Side-chain changes in a nanobody against Invasion associated locus B

The site on bacterial Invasion associated locus B posed an awkward chemical problem. It was built largely of strands, with acidic, basic and polar side chains interspersed among leucines, so a binder had to cover nonpolar surface while replacing the water it stripped from charged groups. The binder was a 118-residue nanobody, and each variant was compared with the best design so far, called the reference. All structures and binding outcomes here were computed predictions, not measurements.

Target sequence: MSESLMRTRLLTLAAAIAIATMTAAQAQKPAVQQPATSAATLPNGASSVNETFGDWTVDCRIIERRKQCLLSQAQGNKETGRRVYAIELNPPAGGKTEGTILMPFGLNLDAGAVLKLDDKDLGKGLRFSTCVPQGCLLPVSFPAAATDAMRKGKKLVVASLNLSNGEAVTFNVSLNGFGPALARTGELAK

Starting nanobody: EVQLVESGGGVVQPGRSLRLSCAASGFTFSRYGMHWVRQAPGKGLEWIGNIEFKEGKNYNPSLKSLVTISRDDSTNTLYLQMNSLRAEDTAIYYCARDYSWIFPFAYWGKGTLVTVSS

Backbone model:
Amino acid sequence: MSESLMRTRLLTLAAAIAIATMTAAQAQKPAVQQPATSAATLPNGASSVNETFGDWTVDCRIIERRKQCLLSQAQGNKETGRRVYAIELNPPAGGKTEGTILMPFGLNLDAGAVLKLDDKDLGKGLRFSTCVPQGCLLPVSFPAAATDAMRKGKKLVVASLNLSNGEAVTFNVSLNGFGPALARTGELAK
Amino acid sequence: EVQLVESGGGVVQPGRSLRLSCAASGFTFSRYGMHWVRQAPGKGLEWIGNIEFKEGKNYNPSLKSLVTISRDDSTNTLYLQMNSLRAEDTAIYYCARDYSWIFPFAYWGKGTLVTVSS
């Protein structure tokens, strides 16, 4: 199970991963990518790309001849080293942008969460899907109108409830650089 | 191009300490969580611990008292300090970068061998 095994071949697409927590190497997300027409490529023949736009990062890689791109932002509390939120979005496809928000533990999962764009509700509430060792997951699906509004906005607020005391818990997702990052993610994923 | 290169492995006597390094390039190091993982001969991979972008740390409970993970964002370097080494700590040690929290170990170094031997 050495590195060479996991790196050298498609080893497995799958397994990958070694991580005790993983199964596959994650062969990765089903259908994260598009149809493979010819060999998937990144600029200058690179096998990976990492680019930063304000508070957002675009990361693409070639795995098993498939291109996989992710647009993301993550934040944490420097003083405690805890309570990290993150948001990961797939490239835009089919008029929408899907992804997941990672929320800390200790939230009232049955109550779900709501999103606000610059203090205005951005659609219906969201339901948690499951928790992983890093926190609890909120799937999101932004239609084009929502991402268009987000490109013009300053922050996306994720609000949920603390399980133990019922108080609101909010996270401010910066939209600084979101527009260019989203566009670049779409370009690289083609 | 994302790259991770471990160094600092070698032969060390039991009871001694060793610090491993992982040099990172091709990405904004400070924005990613980093992990240490090891594989002893004939065994599966064992997660040692991680350090988040704001220095939050989590360790495998069985190793918590023996290891310390740190990072230096100014030099793009991840460190693993290991103390009171034992023969069972003989392994190839890898650093890894997160990609996604569902698939956290997308990028790996080539590993560095540590042999704990009299």
């Amino acid at each position: 199970m050495s590195e060479s095994l996991m790196r050298t071949r498609l080893l497995t697409l799958a397994a990958a991963i070694a991580i005790a927590t993983m199964t596959a190497a994650q062969a990765q997300k089903p259908a994260v990518q598009q149809p493979a027409t010819s060999a998937a490529t990144l600029p200058n023949g690179a096998s990976s790309v990492n680019e930063t736009f304000g508070d957002w990062t675009v990361d693409c890689r070639i795995i098993e001849r498939r291109k996989q791109c992710l647009l993301s932002q993550a934040q944490g509390n420097k003083e405690t080293g805890r309570r990290v939120y993150a948001i990961e979005l797939n490239p835009p496809a089919g008029g929408k942008t899907e992804g997941t928000i990672l929320m800390p533990f200790g939230l009232n999962l049955d109550a779900g969460a709501v999103l606000k764009l610059d203090d205005k509700d951005l659609g219906k509430g969201l339901r948690f899907s499951t928790c992983v060792p890093q926190g609890c997951l909120l799937p999101v699906s932004f239609p084009a109108a929502a991402t268009d509004a987000m490109r013009k906005g300053k922050k996306l607020v994720v609000a949920s409830l603390n399980l133990s005391n019922g108080e609101a818990v909010t996270f401010n997702v910066s939209l600084n650089g979101f527009g260019p990052a989203l566009a670049r993610t779409g370009e690289l994923a083609k | 191009e994302v790259q991770l290169v471990e160094s600092g492995g070698g032969v060390v006597q039991p009871g001694r300490s060793l610090r491993l390094s992982c040099a990172a390039s091709g990405f904004t190091f400070s924005r990613y969580g980093m992990h240490w993982v090891r594989q002893a001969p004939g065994k599966g991979l064992e997660w040692i611990g991680n350090i988040e972008f704001k220095e939050g740390k989590n360790y495998n409970p069985s190793l918590k008292s023996l290891v310390t993970i740190s990072r230096d964002d100014s030099t793009n370097t991840l460190y693993l300090q290991m103390n009171s080494l034992r023969a069972e700590d003989t392994a190839i040690y890898y650093c890894a970068r997160d990609y996604s929290w569902i698939f956290p170990f997308a990028y790996w170094g080539k590993g560095t061998l540590v042999t704990v031997s009299s």

Numbering is sequential along each chain rather than by an antibody scheme, and every change was made in the binder.

Changing tryptophan 101 to arginine and phenylalanine 103 to threonine, both in CDR3, was predicted to weaken binding. Trp101 had lain against target Ala86, Glu88, Thr100, Leu102 and Leu137, while Phe103 had no consistent partner. The variant could not be placed reliably, so neither change could be singled out.

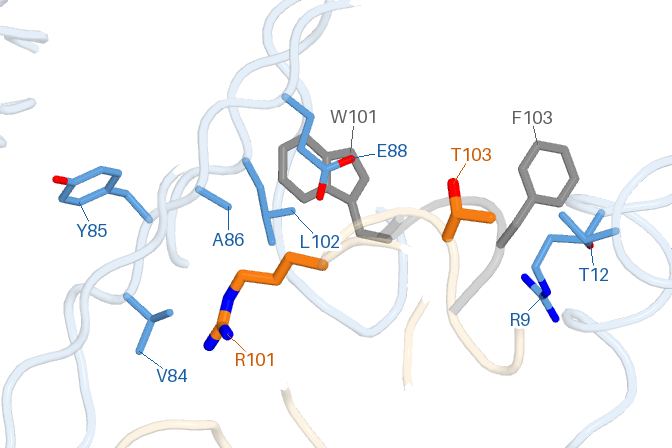
Tryptophan 101 to arginine and phenylalanine 103 to threonine, with old side chains gray, new ones orange and target residues, including Glu88 and Leu102, blue. In every panel, a dashed line is a polar contact in that particular model; the text counts only contacts that most of the models share.

Tryptophan 101 to alanine made the nanobody bind better in the model, and this variant became the reference. The binder shifted, with Ala101 touching target Arg83 and hydrogen bonding through its backbone to target Glu88, against which binder Ile102 now rested. Removing the indole probably let the main chain approach that carboxylate.

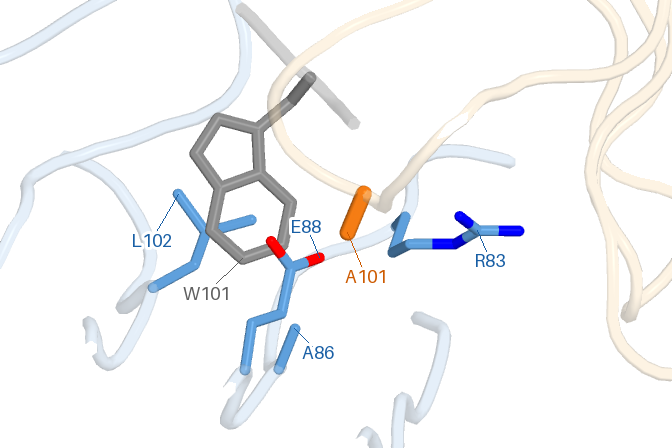
Tryptophan 101 to alanine near target Arg83 and Glu88, with the old binder laid onto the new pose.

Introducing arginine 31 to asparagine in CDR1 greatly loosened the predicted grip. Arg31 had hydrogen bonded to target Thr57 and the backbone of target Gly54. Asparagine may have been too short to do the same, although no dependable pose emerged to show it.

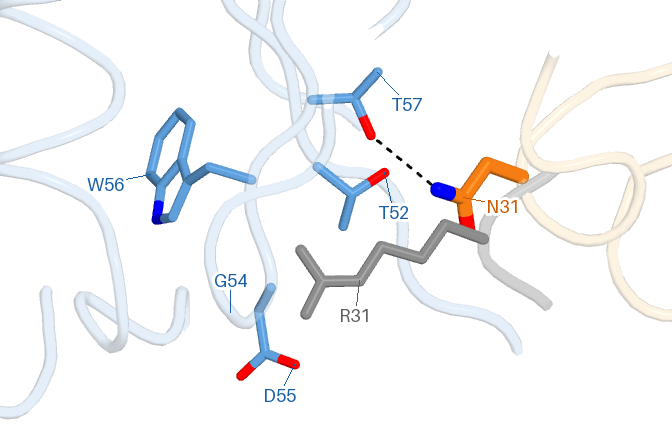
Arginine 31 to asparagine beside target Gly54 and Thr57.

Phenylalanine 53 to valine, in CDR2, produced much looser predicted binding than the reference. The ring had covered target Gln75, Gly76 and Arg83, and without it the binding orientation became uncertain. Glycine leaves a strand's backbone exposed, and a flat ring plausibly covered that surface better than a short, branched side chain.

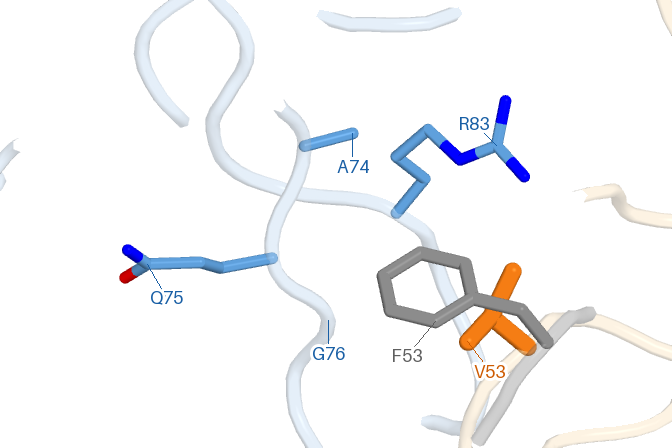
Phenylalanine 53 to valine near target Gln75, Gly76 and Arg83, with the variant laid onto the earlier pose.

For predicted binding, alanine 101 to glutamine was very harmful. Alanine had touched target Arg83 and made a backbone bond to target Glu88, whereas glutamine gave no trustworthy placement. The longer side chain may have obstructed that close approach.

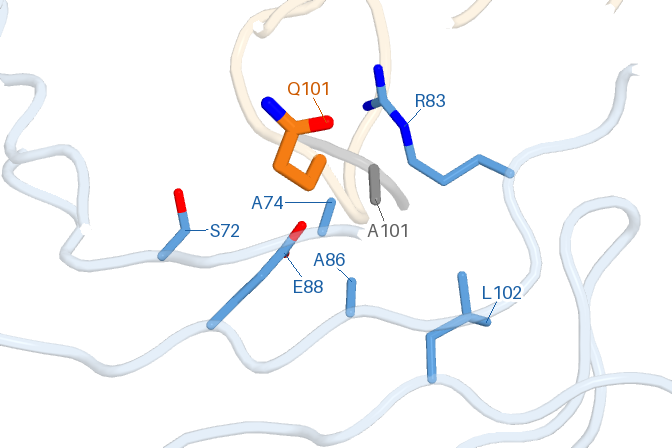
Alanine 101 to glutamine near target Arg83 and Glu88, with the variant laid onto the earlier pose.

With asparagine 58 changed to aspartate in CDR2, predicted affinity rose sharply, and the change was carried forward. Asn58 had only grazed target Arg82, but aspartate, nearly the same shape and negatively charged, formed a salt bridge with it. The pose shifted, pairing the backbones of binder Gly56 and target Gly81 and drawing binder Ile102 off target Glu88. The new charge pair was the likeliest source of the gain.

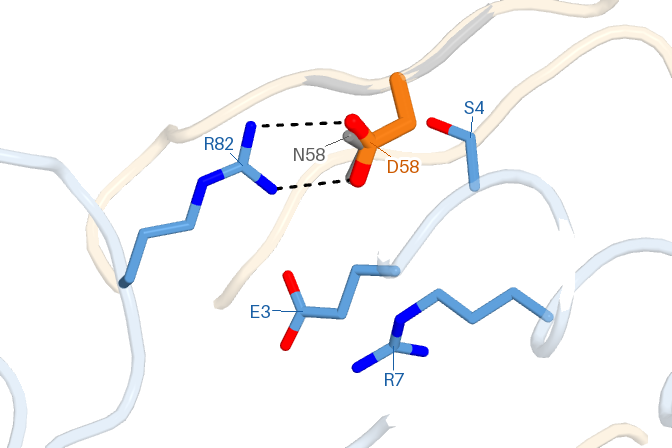
Asparagine 58 to aspartate near target Arg82, with the old binder laid onto the new pose.

Asparagine 50 to aspartate in CDR2, together with alanine 101 to serine, was predicted to weaken binding. Binder position 50, previously unengaged, formed salt bridges with target Arg9 and Arg82, and Ser101 added a hydrogen bond to target Glu88 while losing target Arg83. Binder Phe53 and Lys54 also came away from target Gly76. The new polar bonds apparently did not repay those losses, though the two changes could not be separated.

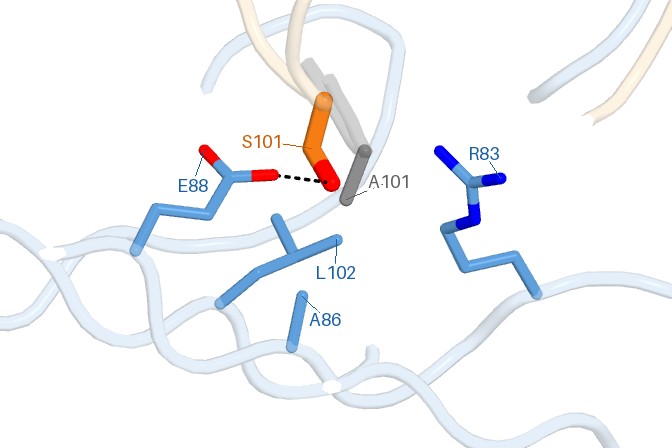
Alanine 101 to serine beside target Arg83 and Glu88.

Lysine 54 to alanine in CDR2 and tyrosine 99 to phenylalanine in CDR3 made the modelled binding better, and both entered the reference. Ala54 kept lysine's contacts with target Gly76 and Gly81. Tyr99 had rested on target Arg61 and Leu70, and Phe99 extended this to Asp59, Gln68 and Cys69, while binder Ala101 traded target Arg83 for Leu102. Losing the hydroxyl may have seated the ring more snugly, but neither change was tested alone.

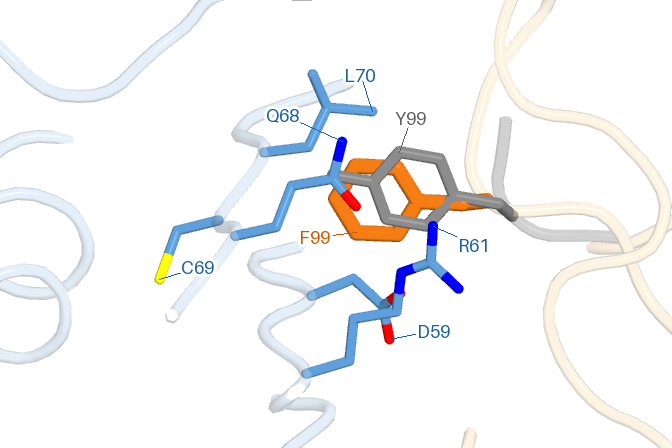
Tyrosine 99 to phenylalanine among target Asp59, Arg61, Gln68, Cys69 and Leu70.

Applying alanine 101 to histidine to this reference loosened its predicted grip. Histidine kept the backbone bond to target Glu88 but lay against target Ala74, Arg83 and Ala86 instead of Leu102. The binder moved and its Phe99 lost target Asp59 and Cys69, suggesting that making room for the imidazole cost packing nearby.

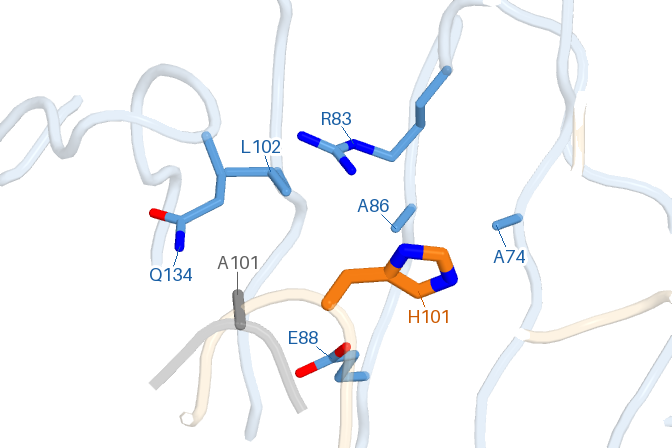
Alanine 101 to histidine near target Ala74, Arg83, Ala86 and Glu88.

Isoleucine 102 to phenylalanine, in CDR3, produced predicted binding roughly equivalent to the reference and was not retained. Isoleucine had just brushed target Leu137, while the ring settled against both Leu137 and target Thr100. The salt bridge from binder Glu52 to target Arg83 disappeared, perhaps cancelling the benefit.

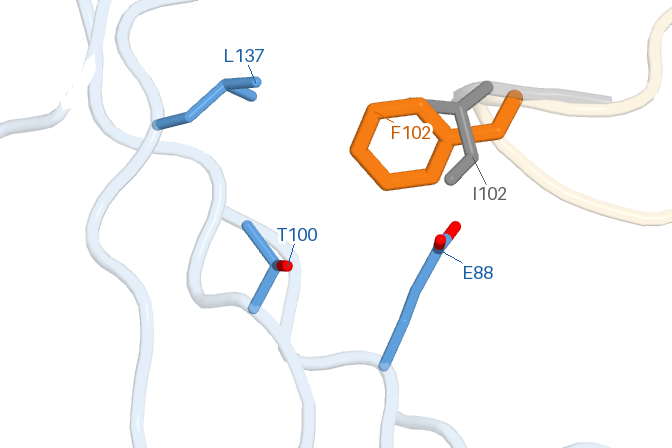
Isoleucine 102 to phenylalanine beside target Thr100 and Leu137.

For binding in the model, tyrosine 32 to arginine in CDR1 was harmful. Tyrosine had hydrogen bonded to target Asn50 and leaned on target Thr57. Arginine instead formed a salt bridge with target Asp59, the pose shifted, and binder Arg31 lost its bond to the backbone of target Trp56. Since binder Arg97 already paired with that aspartate, another positive charge may have added little.

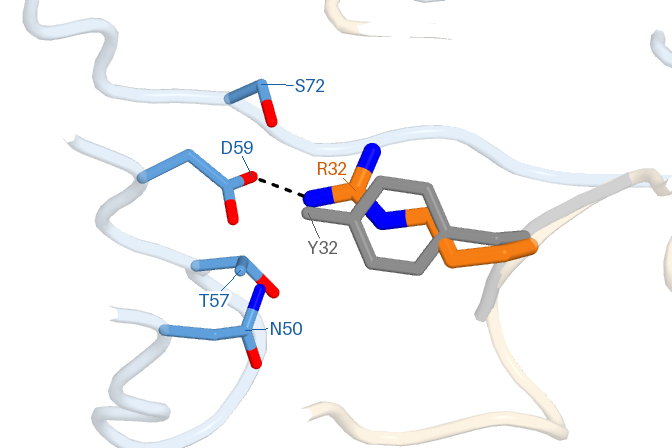
Tyrosine 32 to arginine near target Asn50, Thr57 and Asp59.

With phenylalanine 27 to tyrosine and arginine 31 to tryptophan introduced in CDR1, computed affinity fell steeply. Either ring at position 27 lay on target Asn50. Trp31 covered target Thr52, Asp55 and Thr57 but lacked arginine's hydrogen bonds to Thr57 and the Gly54 and Trp56 backbones. That loss seemed the likelier cause, though a cost from Tyr27 could not be excluded.

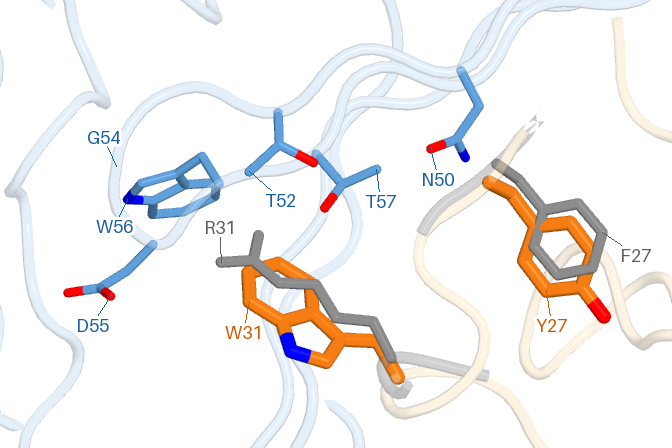
Arginine 31 to tryptophan and phenylalanine 27 to tyrosine near target Asn50, Asp55 and Thr57.

Alanine 101 to tyrosine was predicted to weaken binding. Tyrosine preserved the backbone bond to target Glu88, reached target Leu137 and hydrogen bonded to target Thr100, but it left target Leu102 as the pose shifted. The richer contacts did not explain the decline, which nevertheless fitted a preference for little bulk here.

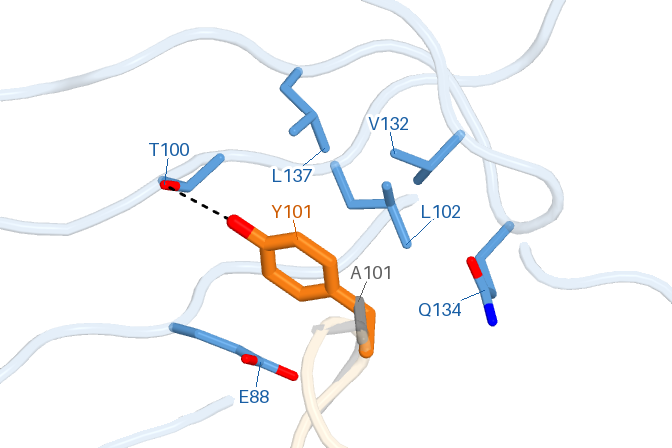
Alanine 101 to tyrosine among target Glu88, Thr100, Leu102 and Leu137.

Phenylalanine 27 to tyrosine, paired with glycine 56 to leucine in CDR2, made predicted binding far worse. Tyr27 again stayed on target Asn50. In a shifted pose, Leu56 touched target Gly81 and Arg82 but lacked glycine's main-chain bond to Gly81. Glycine may have allowed a conformation that leucine disfavored, although Tyr27 was common to two large losses and was never isolated.

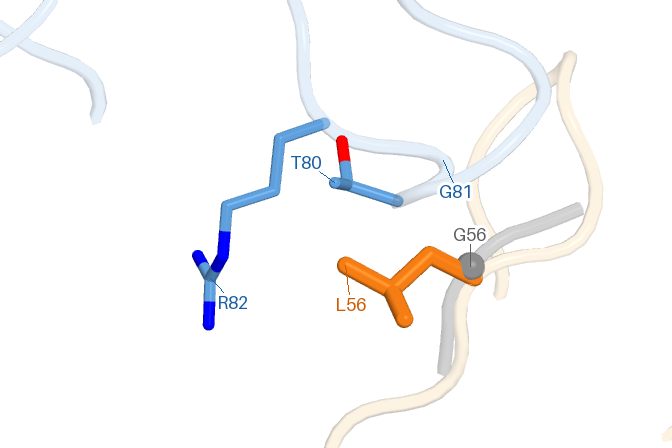
Glycine 56 to leucine near target Gly81 and Arg82, with the old binder laid onto the new pose.

Introducing proline 104 to asparagine in CDR3 loosened the modelled grip. Proline had no lasting contact with the target, whereas asparagine reached target Leu13. Binder Ser100 gained a hydrogen bond to target Glu88, but binder Tyr32 and Ala101 lost target Thr57 and Leu102, respectively. Proline probably contributed indirectly, by restraining the loop.

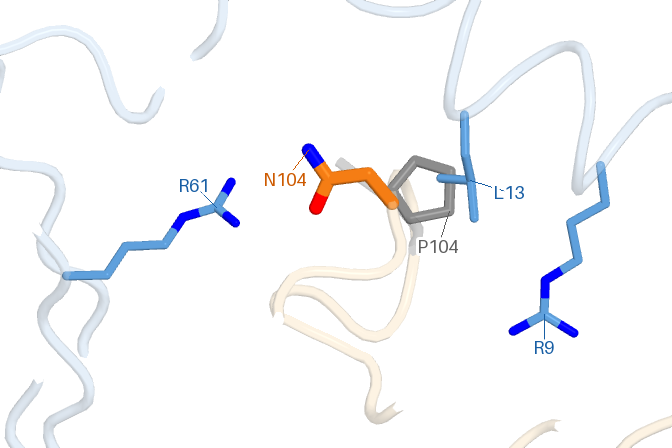
Proline 104 to asparagine near target Arg9, Leu13 and Arg61.

Tyrosine 59 to asparagine in CDR2 with tyrosine 107 to tryptophan in CDR3 produced much looser computed binding. Binder position 59 had no steady partner either way. Trp107 stayed on target Arg61 and reached target Ser48, but lacked tyrosine's hydrogen bond to target Asp59, and the pose shifted at the expense of packing by binder Tyr32, Phe99 and Ala101. The missing bond was a plausible cause, as was an indirect effect of Asn59 on the binder's shape.

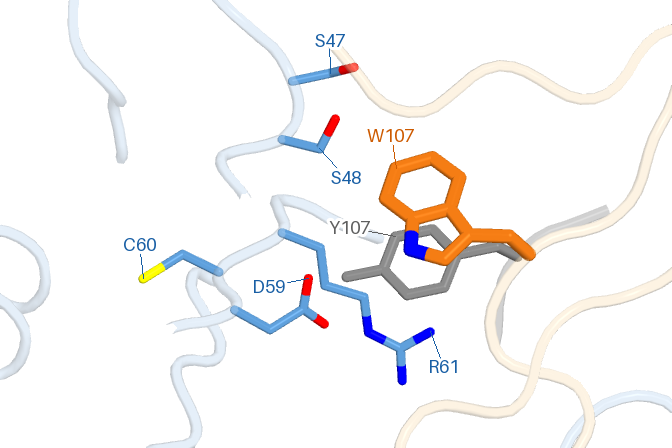
Tyrosine 107 to tryptophan beside target Ser48, Asp59 and Arg61.

For predicted binding, phenylalanine 27 to glycine was detrimental. The ring had covered target Asn50, which glycine scarcely reached. Binder Tyr32 gained packing there, but binder Arg31 lost its bond to target Trp56, and Phe99 and Ala101 in CDR3 lost some packing. The ring may have supported CDR1 as well as touching the target.

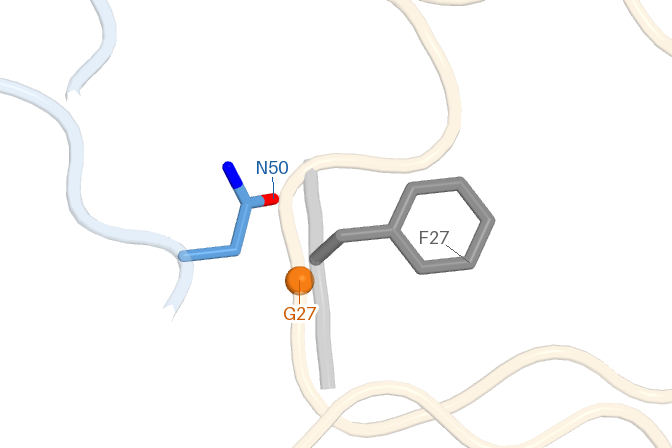
Phenylalanine 27 to glycine beside target Asn50.

With arginine 31 to lysine and phenylalanine 99 to tryptophan introduced, expected affinity fell. The pose shifted, yet Trp99 touched the same target residues as phenylalanine. Lys31 only skimmed target Thr52, Asp55 and Thr57, making none of arginine's hydrogen bonds. Positive charge alone seemed a poor substitute for the guanidinium group, though the larger ring may also have contributed.

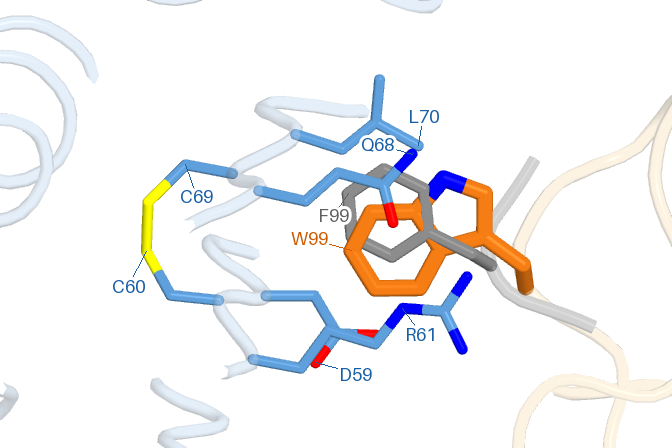
Phenylalanine 99 to tryptophan among target Asp59, Arg61, Gln68 and Leu70.

The best design overall carried lysine 54 to alanine, asparagine 58 to aspartate, tyrosine 99 to phenylalanine and tryptophan 101 to alanine. It was predicted to bind far better than the start, with a confidently modelled interface.

Final sequence: EVQLVESGGGVVQPGRSLRLSCAASGFTFSRYGMHWVRQAPGKGLEWIGNIEFAEGKDYNPSLKSLVTISRDDSTNTLYLQMNSLRAEDTAIYYCARDFSAIFPFAYWGKGTLVTVSS

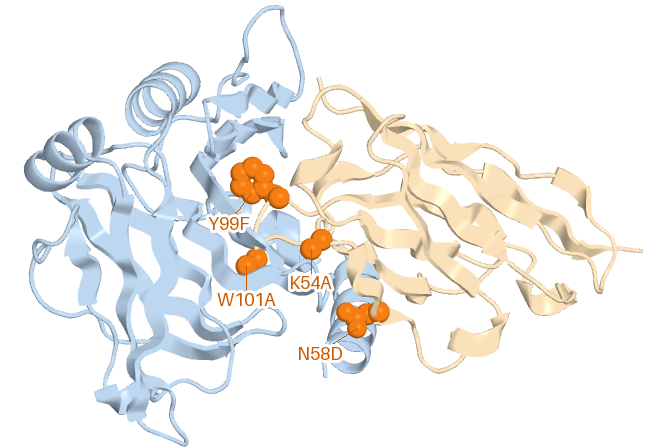
The whole final complex, with the target pale blue, the binder pale orange and side chains that differ from the start as orange spheres.

Against this target, the predictions favored an interface shared among all three binder loops. In CDR1 they favored arginine at 31, hydrogen bonding to the target backbone at Gly54 and Trp56, with Phe27 and Tyr32 meeting target Asn50. In CDR2 they favored an aromatic ring at 53 over target Gly76 and a carboxylate at 58 facing target Arg82. In CDR3 they favored a small alanine at 101, its backbone bonded to target Glu88, and proline at 104. Paired changes gave more tentative support to binder Ala54, Gly56, Phe99 and Tyr107, the last sharing target Asp59 with binder Arg97.

The predictions argued against bulk at binder position 101, any of the tested replacements for Arg31, and stripping the rings from positions 27 and 53. They also gave no reason to pursue extra salt bridges or larger side chains when these displaced existing packing and hydrogen bonds.